Reading an antibody interface on a PapB/FocB family regulator

The surface in question is a helix, a turn and the start of another helix. The antibody covers helical residues between Asp21 and Leu30, the loop from Ser31 to Ser35, and Glu36, Val39 and Arg43 beyond it. Acidic side chains (Asp21, Glu22, Asp29, Glu36) share this patch with greasy ones and with two arginines, Arg34 and Arg43. The target is a PapB/FocB family fimbrial expression transcriptional regulator from Enterobacteriaceae, a family that controls genes for adhesive surface fibers.

Target sequence: MSSLLNGGKMFLHLRPGEVSDEMFYSLIDLSSIRSEKVVNALRDHFVESKRRVDVCSKYNVNPGYLSIKIKELQGINSKAINYYQHYNQKMGVTKIS

The binder is an antibody Fv, numbered sequentially along each chain. Its heavy-chain supplies most of the modelled contacts, while its light-chain reaches mainly Ser32 and Arg34.

Starting design, heavy-chain then light-chain: VH: QVQLQESGPGLVAPSQSLSITCTVSGFSLSYYSVNWVRQPPGKGLEWLGMILPLGITEYNSALKSRLSISKDNSKSQVFLKMNSLHTDDTARYYCARSRIRRLDYWGQGTTLTVSS VL: DIVLTQSPASLSASVGETVTITCRASGNVDNFLAWYQQKQGKSPQLLVYSASNLADGVPSRFSGSGSGTQYSLKINSLQPEDFGSYYCQHDSTYPYTFGGGTKLEIK

Both the structures and the rankings here were computed; nothing was measured. Each candidate was compared with the working design, the best one so far.

The first candidate carried heavy-chain P53L. Pro53, in CDR-H2, packed against the target's Glu22, Tyr25 and Ser26. Predicted affinity decreased sharply, and the working design stayed as it was. The model gave no reliable placement for Leu53. Leucine is bulkier and lacks proline's rigid ring, which may have disturbed a close fit.

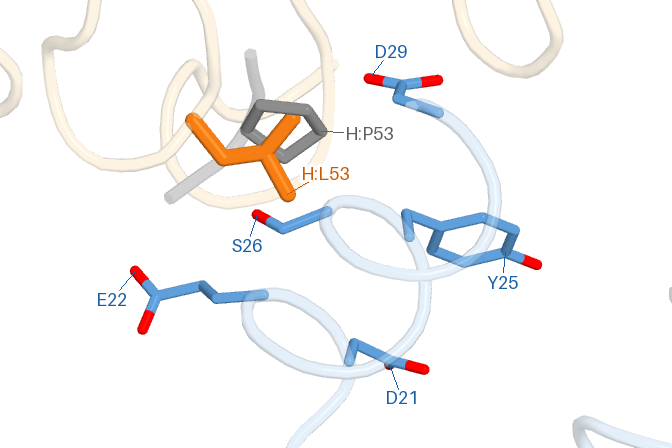
Heavy-chain P53L, with the old side chain in gray, the new one in orange and target residues including Glu22, Tyr25 and Ser26 in blue. The close-ups each come from a single predicted structure, whose polar contacts are dashed; the text follows the consensus of the predictions, so the two can differ.

Next came light-chain F32T. Phe32, in CDR-L1, lay against the target's Ser32 and Arg34. The candidate ranked about level, so Phe32 was kept. Thr32 only grazed Arg34, and heavy-chain Arg99 lost its salt bridge with Glu36. The smaller side chain gave up contact, yet the prediction hardly moved, which suggests that Phe32 contributed little.

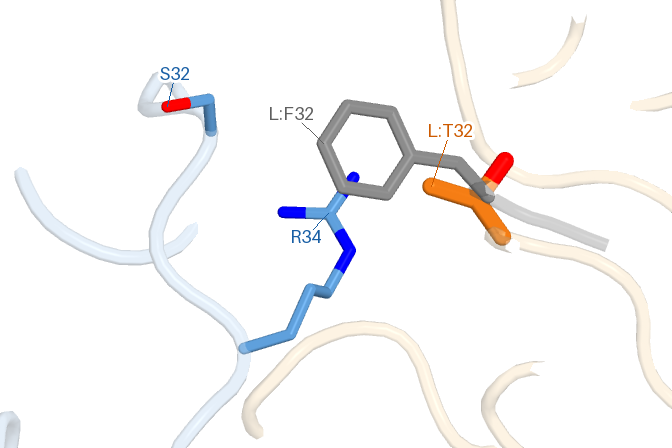
Light-chain F32T beside target residues Ser32 and Arg34.

Heavy-chain S98Y was the following mutation. Ser98 sits early in CDR-H3, and its small side chain made only slight contact with the target's Asp29. The candidate ranked far lower and was set aside. Tyr98 had no dependable position at the interface. The likely problem is size: a large aromatic ring where a small residue had been.

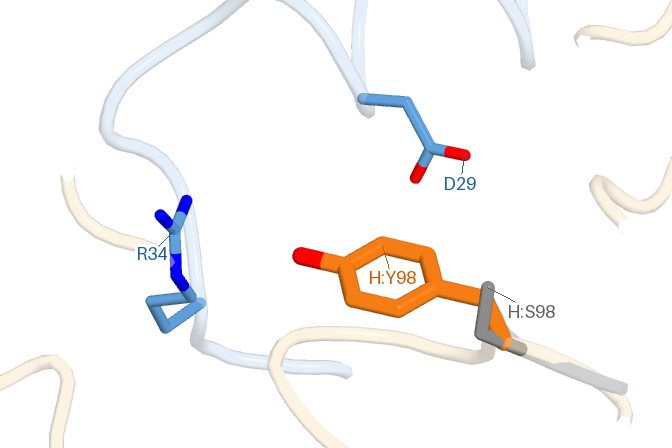
Heavy-chain S98Y, laid onto the earlier design's pose, near target residues Asp29 and Arg34.

The next mutation, heavy-chain I51P, fell in CDR-H2 at a residue with no steady target contact of its own. The modelled interaction became much weaker, and Ile51 remained. No trustworthy pose emerged for the candidate. Since proline restricts the backbone, the harm probably came through the shape of the loop rather than a lost contact.

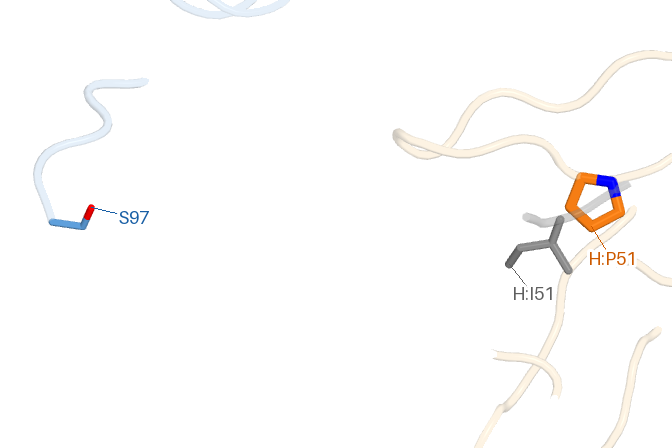
Heavy-chain I51P, drawn with target residue Ser97.

Position 53 was then revisited with heavy-chain P53W, replacing the same proline that packed on Glu22, Tyr25 and Ser26. Predicted affinity again fell steeply, and Pro53 stayed. Trp53 could not be placed reliably. Like leucine, tryptophan is larger than proline and lacks its ring-constrained backbone, so the same explanation fits both.

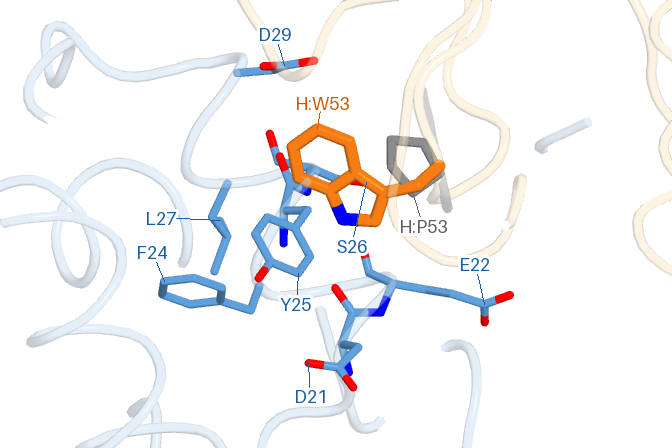
Heavy-chain P53W, laid onto the earlier design's pose, with target residues including Glu22, Tyr25 and Ser26.

Heavy-chain R101I changed the middle of CDR-H3. The Arg101 side chain hydrogen-bonded to the backbone of the target's Asp29 and packed on Arg34, despite the like charge there. This candidate ranked far worse, leaving Arg101 in place. The model offered no firm position for Ile101. Isoleucine's side chain cannot hydrogen-bond, so losing the link to Asp29 is a plausible cause.

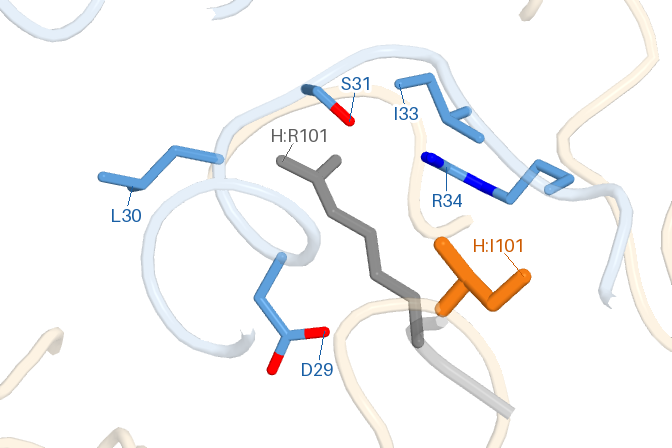
Heavy-chain R101I, laid onto the earlier design's pose, near target residues including Asp29 and Arg34.

In CDR-H1, heavy-chain Y31R replaced a tyrosine that packed on the target's Asp21 and Tyr25. Here predicted affinity increased, and Y31R was carried forward. Arg31 kept both packing contacts and added a salt bridge with Asp21, although it also sat near the like-charged Arg43 and heavy-chain Ser30 lost its hydrogen bond to Glu22. The new attraction to Asp21 probably outweighed those costs.

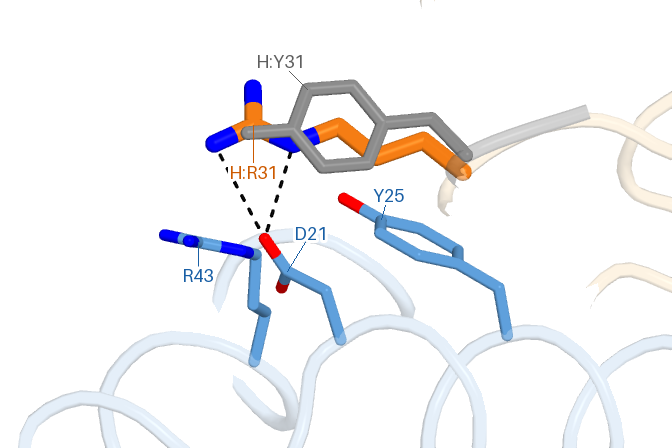
Heavy-chain Y31R beside target residues Asp21, Tyr25 and Arg43.

The same position was tested again with heavy-chain R31N, putting at stake the salt bridge with Asp21 and the packing on Asp21 and Tyr25. The candidate ranked lower than the working design, which kept Arg31. Asn31 touched only Tyr25. Ser30 regained its hydrogen bond to Glu22 and Leu54 packed on Ser26, but these gains did not make up the difference. Asparagine is shorter and uncharged, which fits the loss of the Asp21 contact.

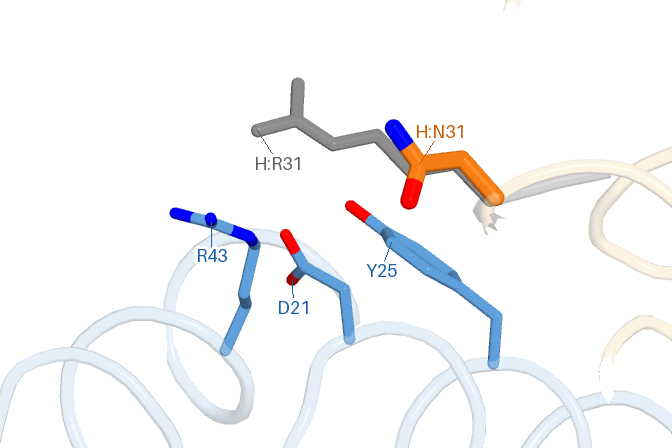
Heavy-chain R31N beside target residues Asp21, Tyr25 and Arg43.

Heavy-chain I100F followed in CDR-H3. Ile100 packed on the target's Arg34, Glu36 and Val39, and its backbone hydrogen-bonded to Asp29. The modelled interaction was essentially unchanged, so the mutation was not adopted. Phe100 spread further, adding Ile28 and Ile33, but its backbone bond to Asp29 disappeared, as did heavy-chain Asn73's bond to Glu22 and light-chain Asp91's backbone bond to Arg34. Wider aromatic packing may have been offset by the lost polar contacts.

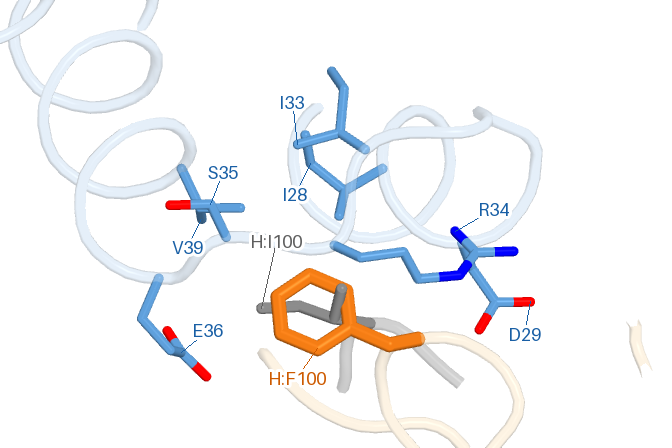
Heavy-chain I100F among target residues including Ile28, Ile33, Arg34, Glu36 and Val39.

Back in CDR-H2, heavy-chain L54N altered a leucine that packed on the target's Glu22 and Met23 while its backbone hydrogen-bonded to Ser26. Predicted affinity dropped heavily, and Leu54 was retained. Asn54 had no credible pose. Swapping a greasy side chain for a polar one probably cost the packing around Met23.

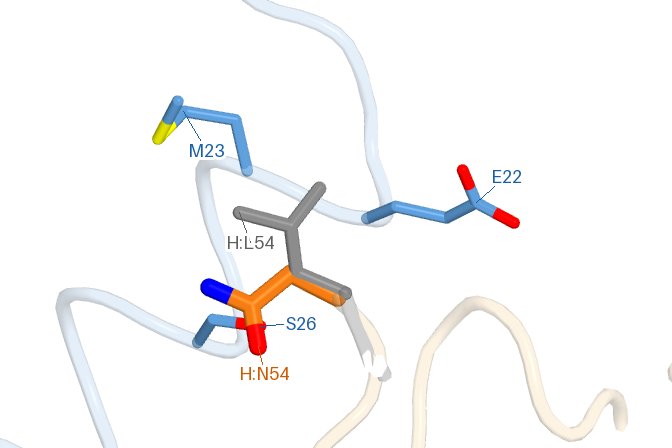
Heavy-chain L54N, laid onto the earlier design's pose, near target residues Glu22, Met23 and Ser26.

Heavy-chain R102N came next, near the end of CDR-H3. In the working design, the Arg102 side chain hydrogen-bonded to the backbone of the target's Arg34 and formed a salt bridge with Glu36. The candidate ranked far worse, and Arg102 stayed. Asn102 held no steady contact with the target. With no positive charge, it could not replace the attraction to Glu36.

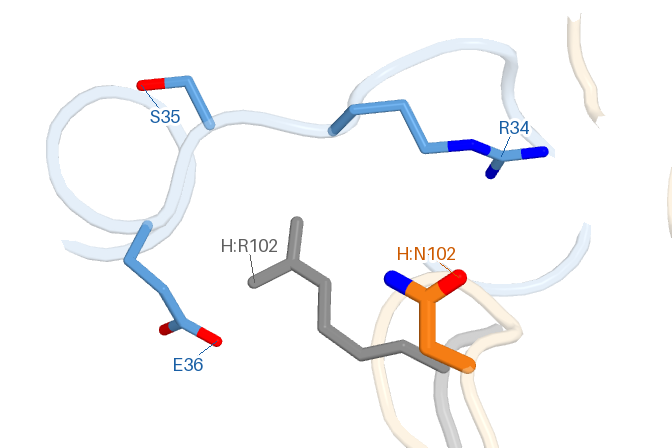
Heavy-chain R102N beside target residues Arg34, Ser35 and Glu36.

Light-chain F32D then tested an acid in place of the phenylalanine that packed on Ser32 and Arg34. The ranking barely shifted, and Phe32 was kept. Asp32 made a salt bridge with Arg34, but light-chain Asp91 lost both its salt bridge and its backbone hydrogen bond to that residue. One acid seems to have taken over the other's partner, with little net gain.

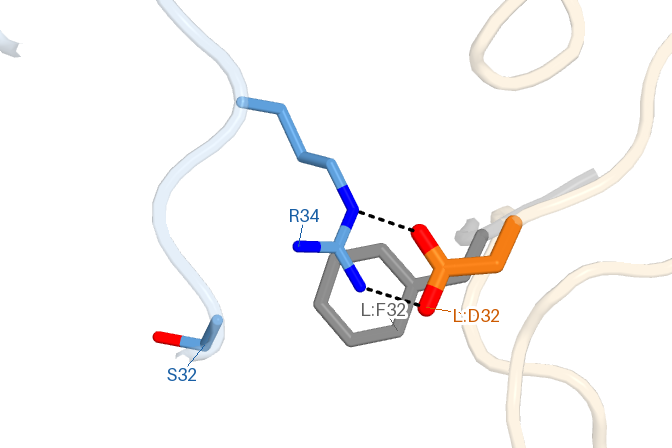
Light-chain F32D beside target residues Ser32 and Arg34.

Heavy-chain R102K returned to the arginine that bonded to the backbone of Arg34 and paired with Glu36. This time the candidate ranked better, and Lys102 joined the working design. It kept the salt bridge with Glu36 but not the bond to Arg34, and Ile100 no longer packed on Val39. Retained positive charge fits the contrast with asparagine; the contacts do not show why lysine outranked arginine.

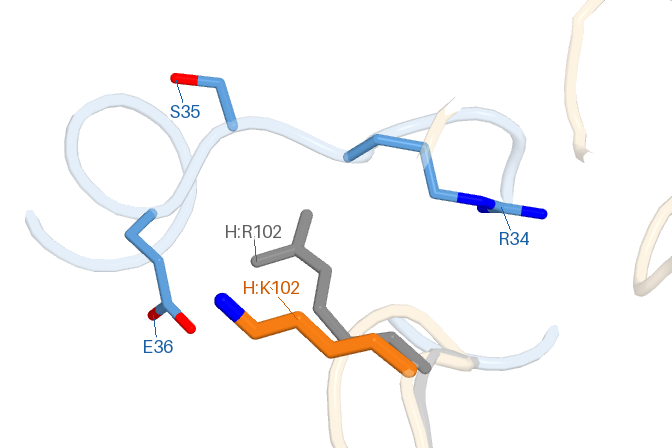
Heavy-chain R102K beside target residues Arg34, Ser35 and Glu36.

Heavy-chain L52M exchanged one greasy CDR-H2 residue for another. Leu52 packed on the target's Ser26, Asp29 and Leu30. The modelled interaction became stronger, and L52M was carried forward. Met52 touched the same three residues. Elsewhere, light-chain Tyr94 gained a hydrogen bond to the backbone of Asp29, while Ile100 lost its own backbone bond there and its packing on Glu36. Methionine's flexibility may have helped it settle, though the contacts don't settle the matter.

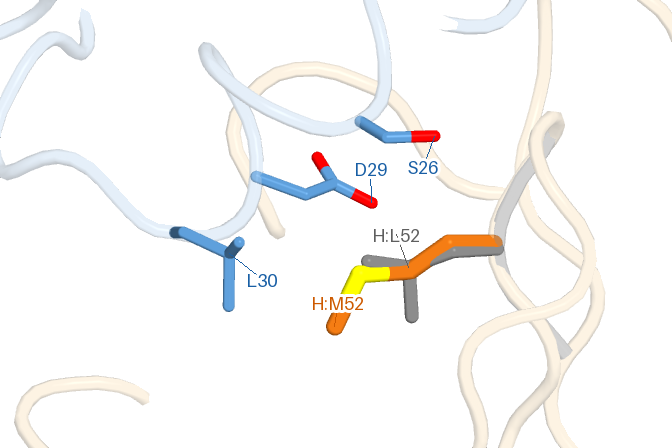
Heavy-chain L52M against target residues Ser26, Asp29 and Leu30.

Finally, heavy-chain I100L replaced the isoleucine, which by now packed only on the target's Arg34. The candidate ranked worse, and Ile100 stayed. Leu100 touched Arg34 and also Glu36, so the listed contacts do not explain the decline.

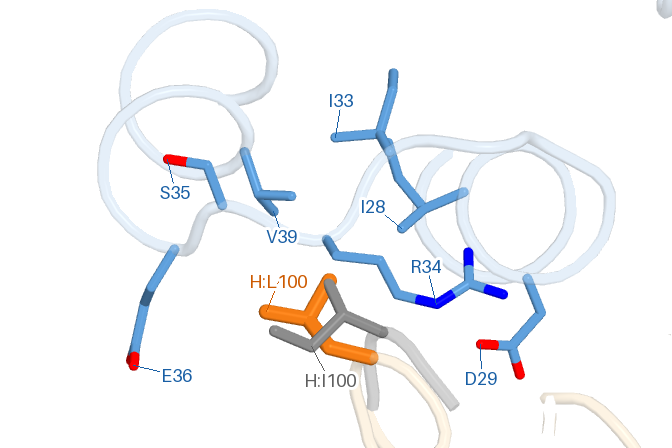
Heavy-chain I100L among target residues including Ile28, Ile33, Arg34, Glu36 and Val39.

The overall best was therefore the starting antibody with heavy-chain Y31R/R102K/L52M, predicted to rank far better than the start.

Final design, heavy-chain then light-chain: VH: QVQLQESGPGLVAPSQSLSITCTVSGFSLSRYSVNWVRQPPGKGLEWLGMIMPLGITEYNSALKSRLSISKDNSKSQVFLKMNSLHTDDTARYYCARSRIRKLDYWGQGTTLTVSS VL: DIVLTQSPASLSASVGETVTITCRASGNVDNFLAWYQQKQGKSPQLLVYSASNLADGVPSRFSGSGSGTQYSLKINSLQPEDFGSYYCQHDSTYPYTFGGGTKLEIK

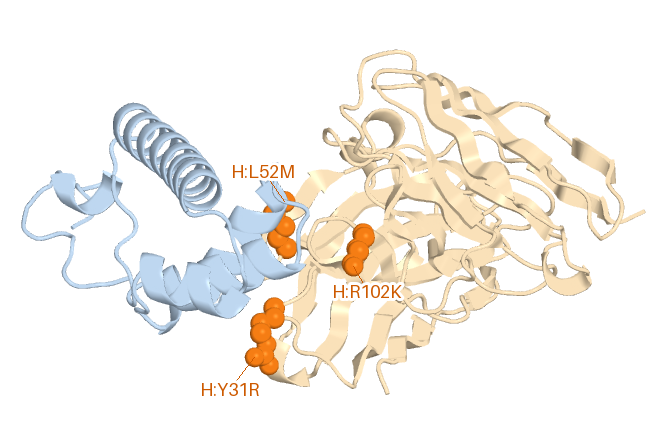
The whole final complex, with the target in pale blue, the binder in pale orange and the side chains that differ from the start as orange spheres.

The predictions favor a binder that answers this target's acids with positive charge and keeps its greasy contacts snug. At heavy-chain 102, a basic residue suits Glu36: lysine ranked above arginine, and asparagine failed badly. At 31, arginine beat both tyrosine and asparagine. Attraction to Asp21 is the likely reason, though the final model shows packing there rather than a clear salt bridge. Arg101 is best kept for its bond to the backbone of Asp29, judging by the one replacement tried.

CDR-H2 calls for greasy side chains at 52 and 54, with methionine favored at 52, and for proline at 53. Ile100 is worth keeping: phenylalanine only matched it, and leucine, tried later, ranked lower. What to avoid is bulk at Ser98, proline at 51, larger residues at 53 and a polar one at 54. Light-chain 32 looks forgiving, since neither threonine nor aspartate changed the ranking much, while the untested light-chain Asp91 still pairs with Arg34 in the final model and seems sensible to leave alone.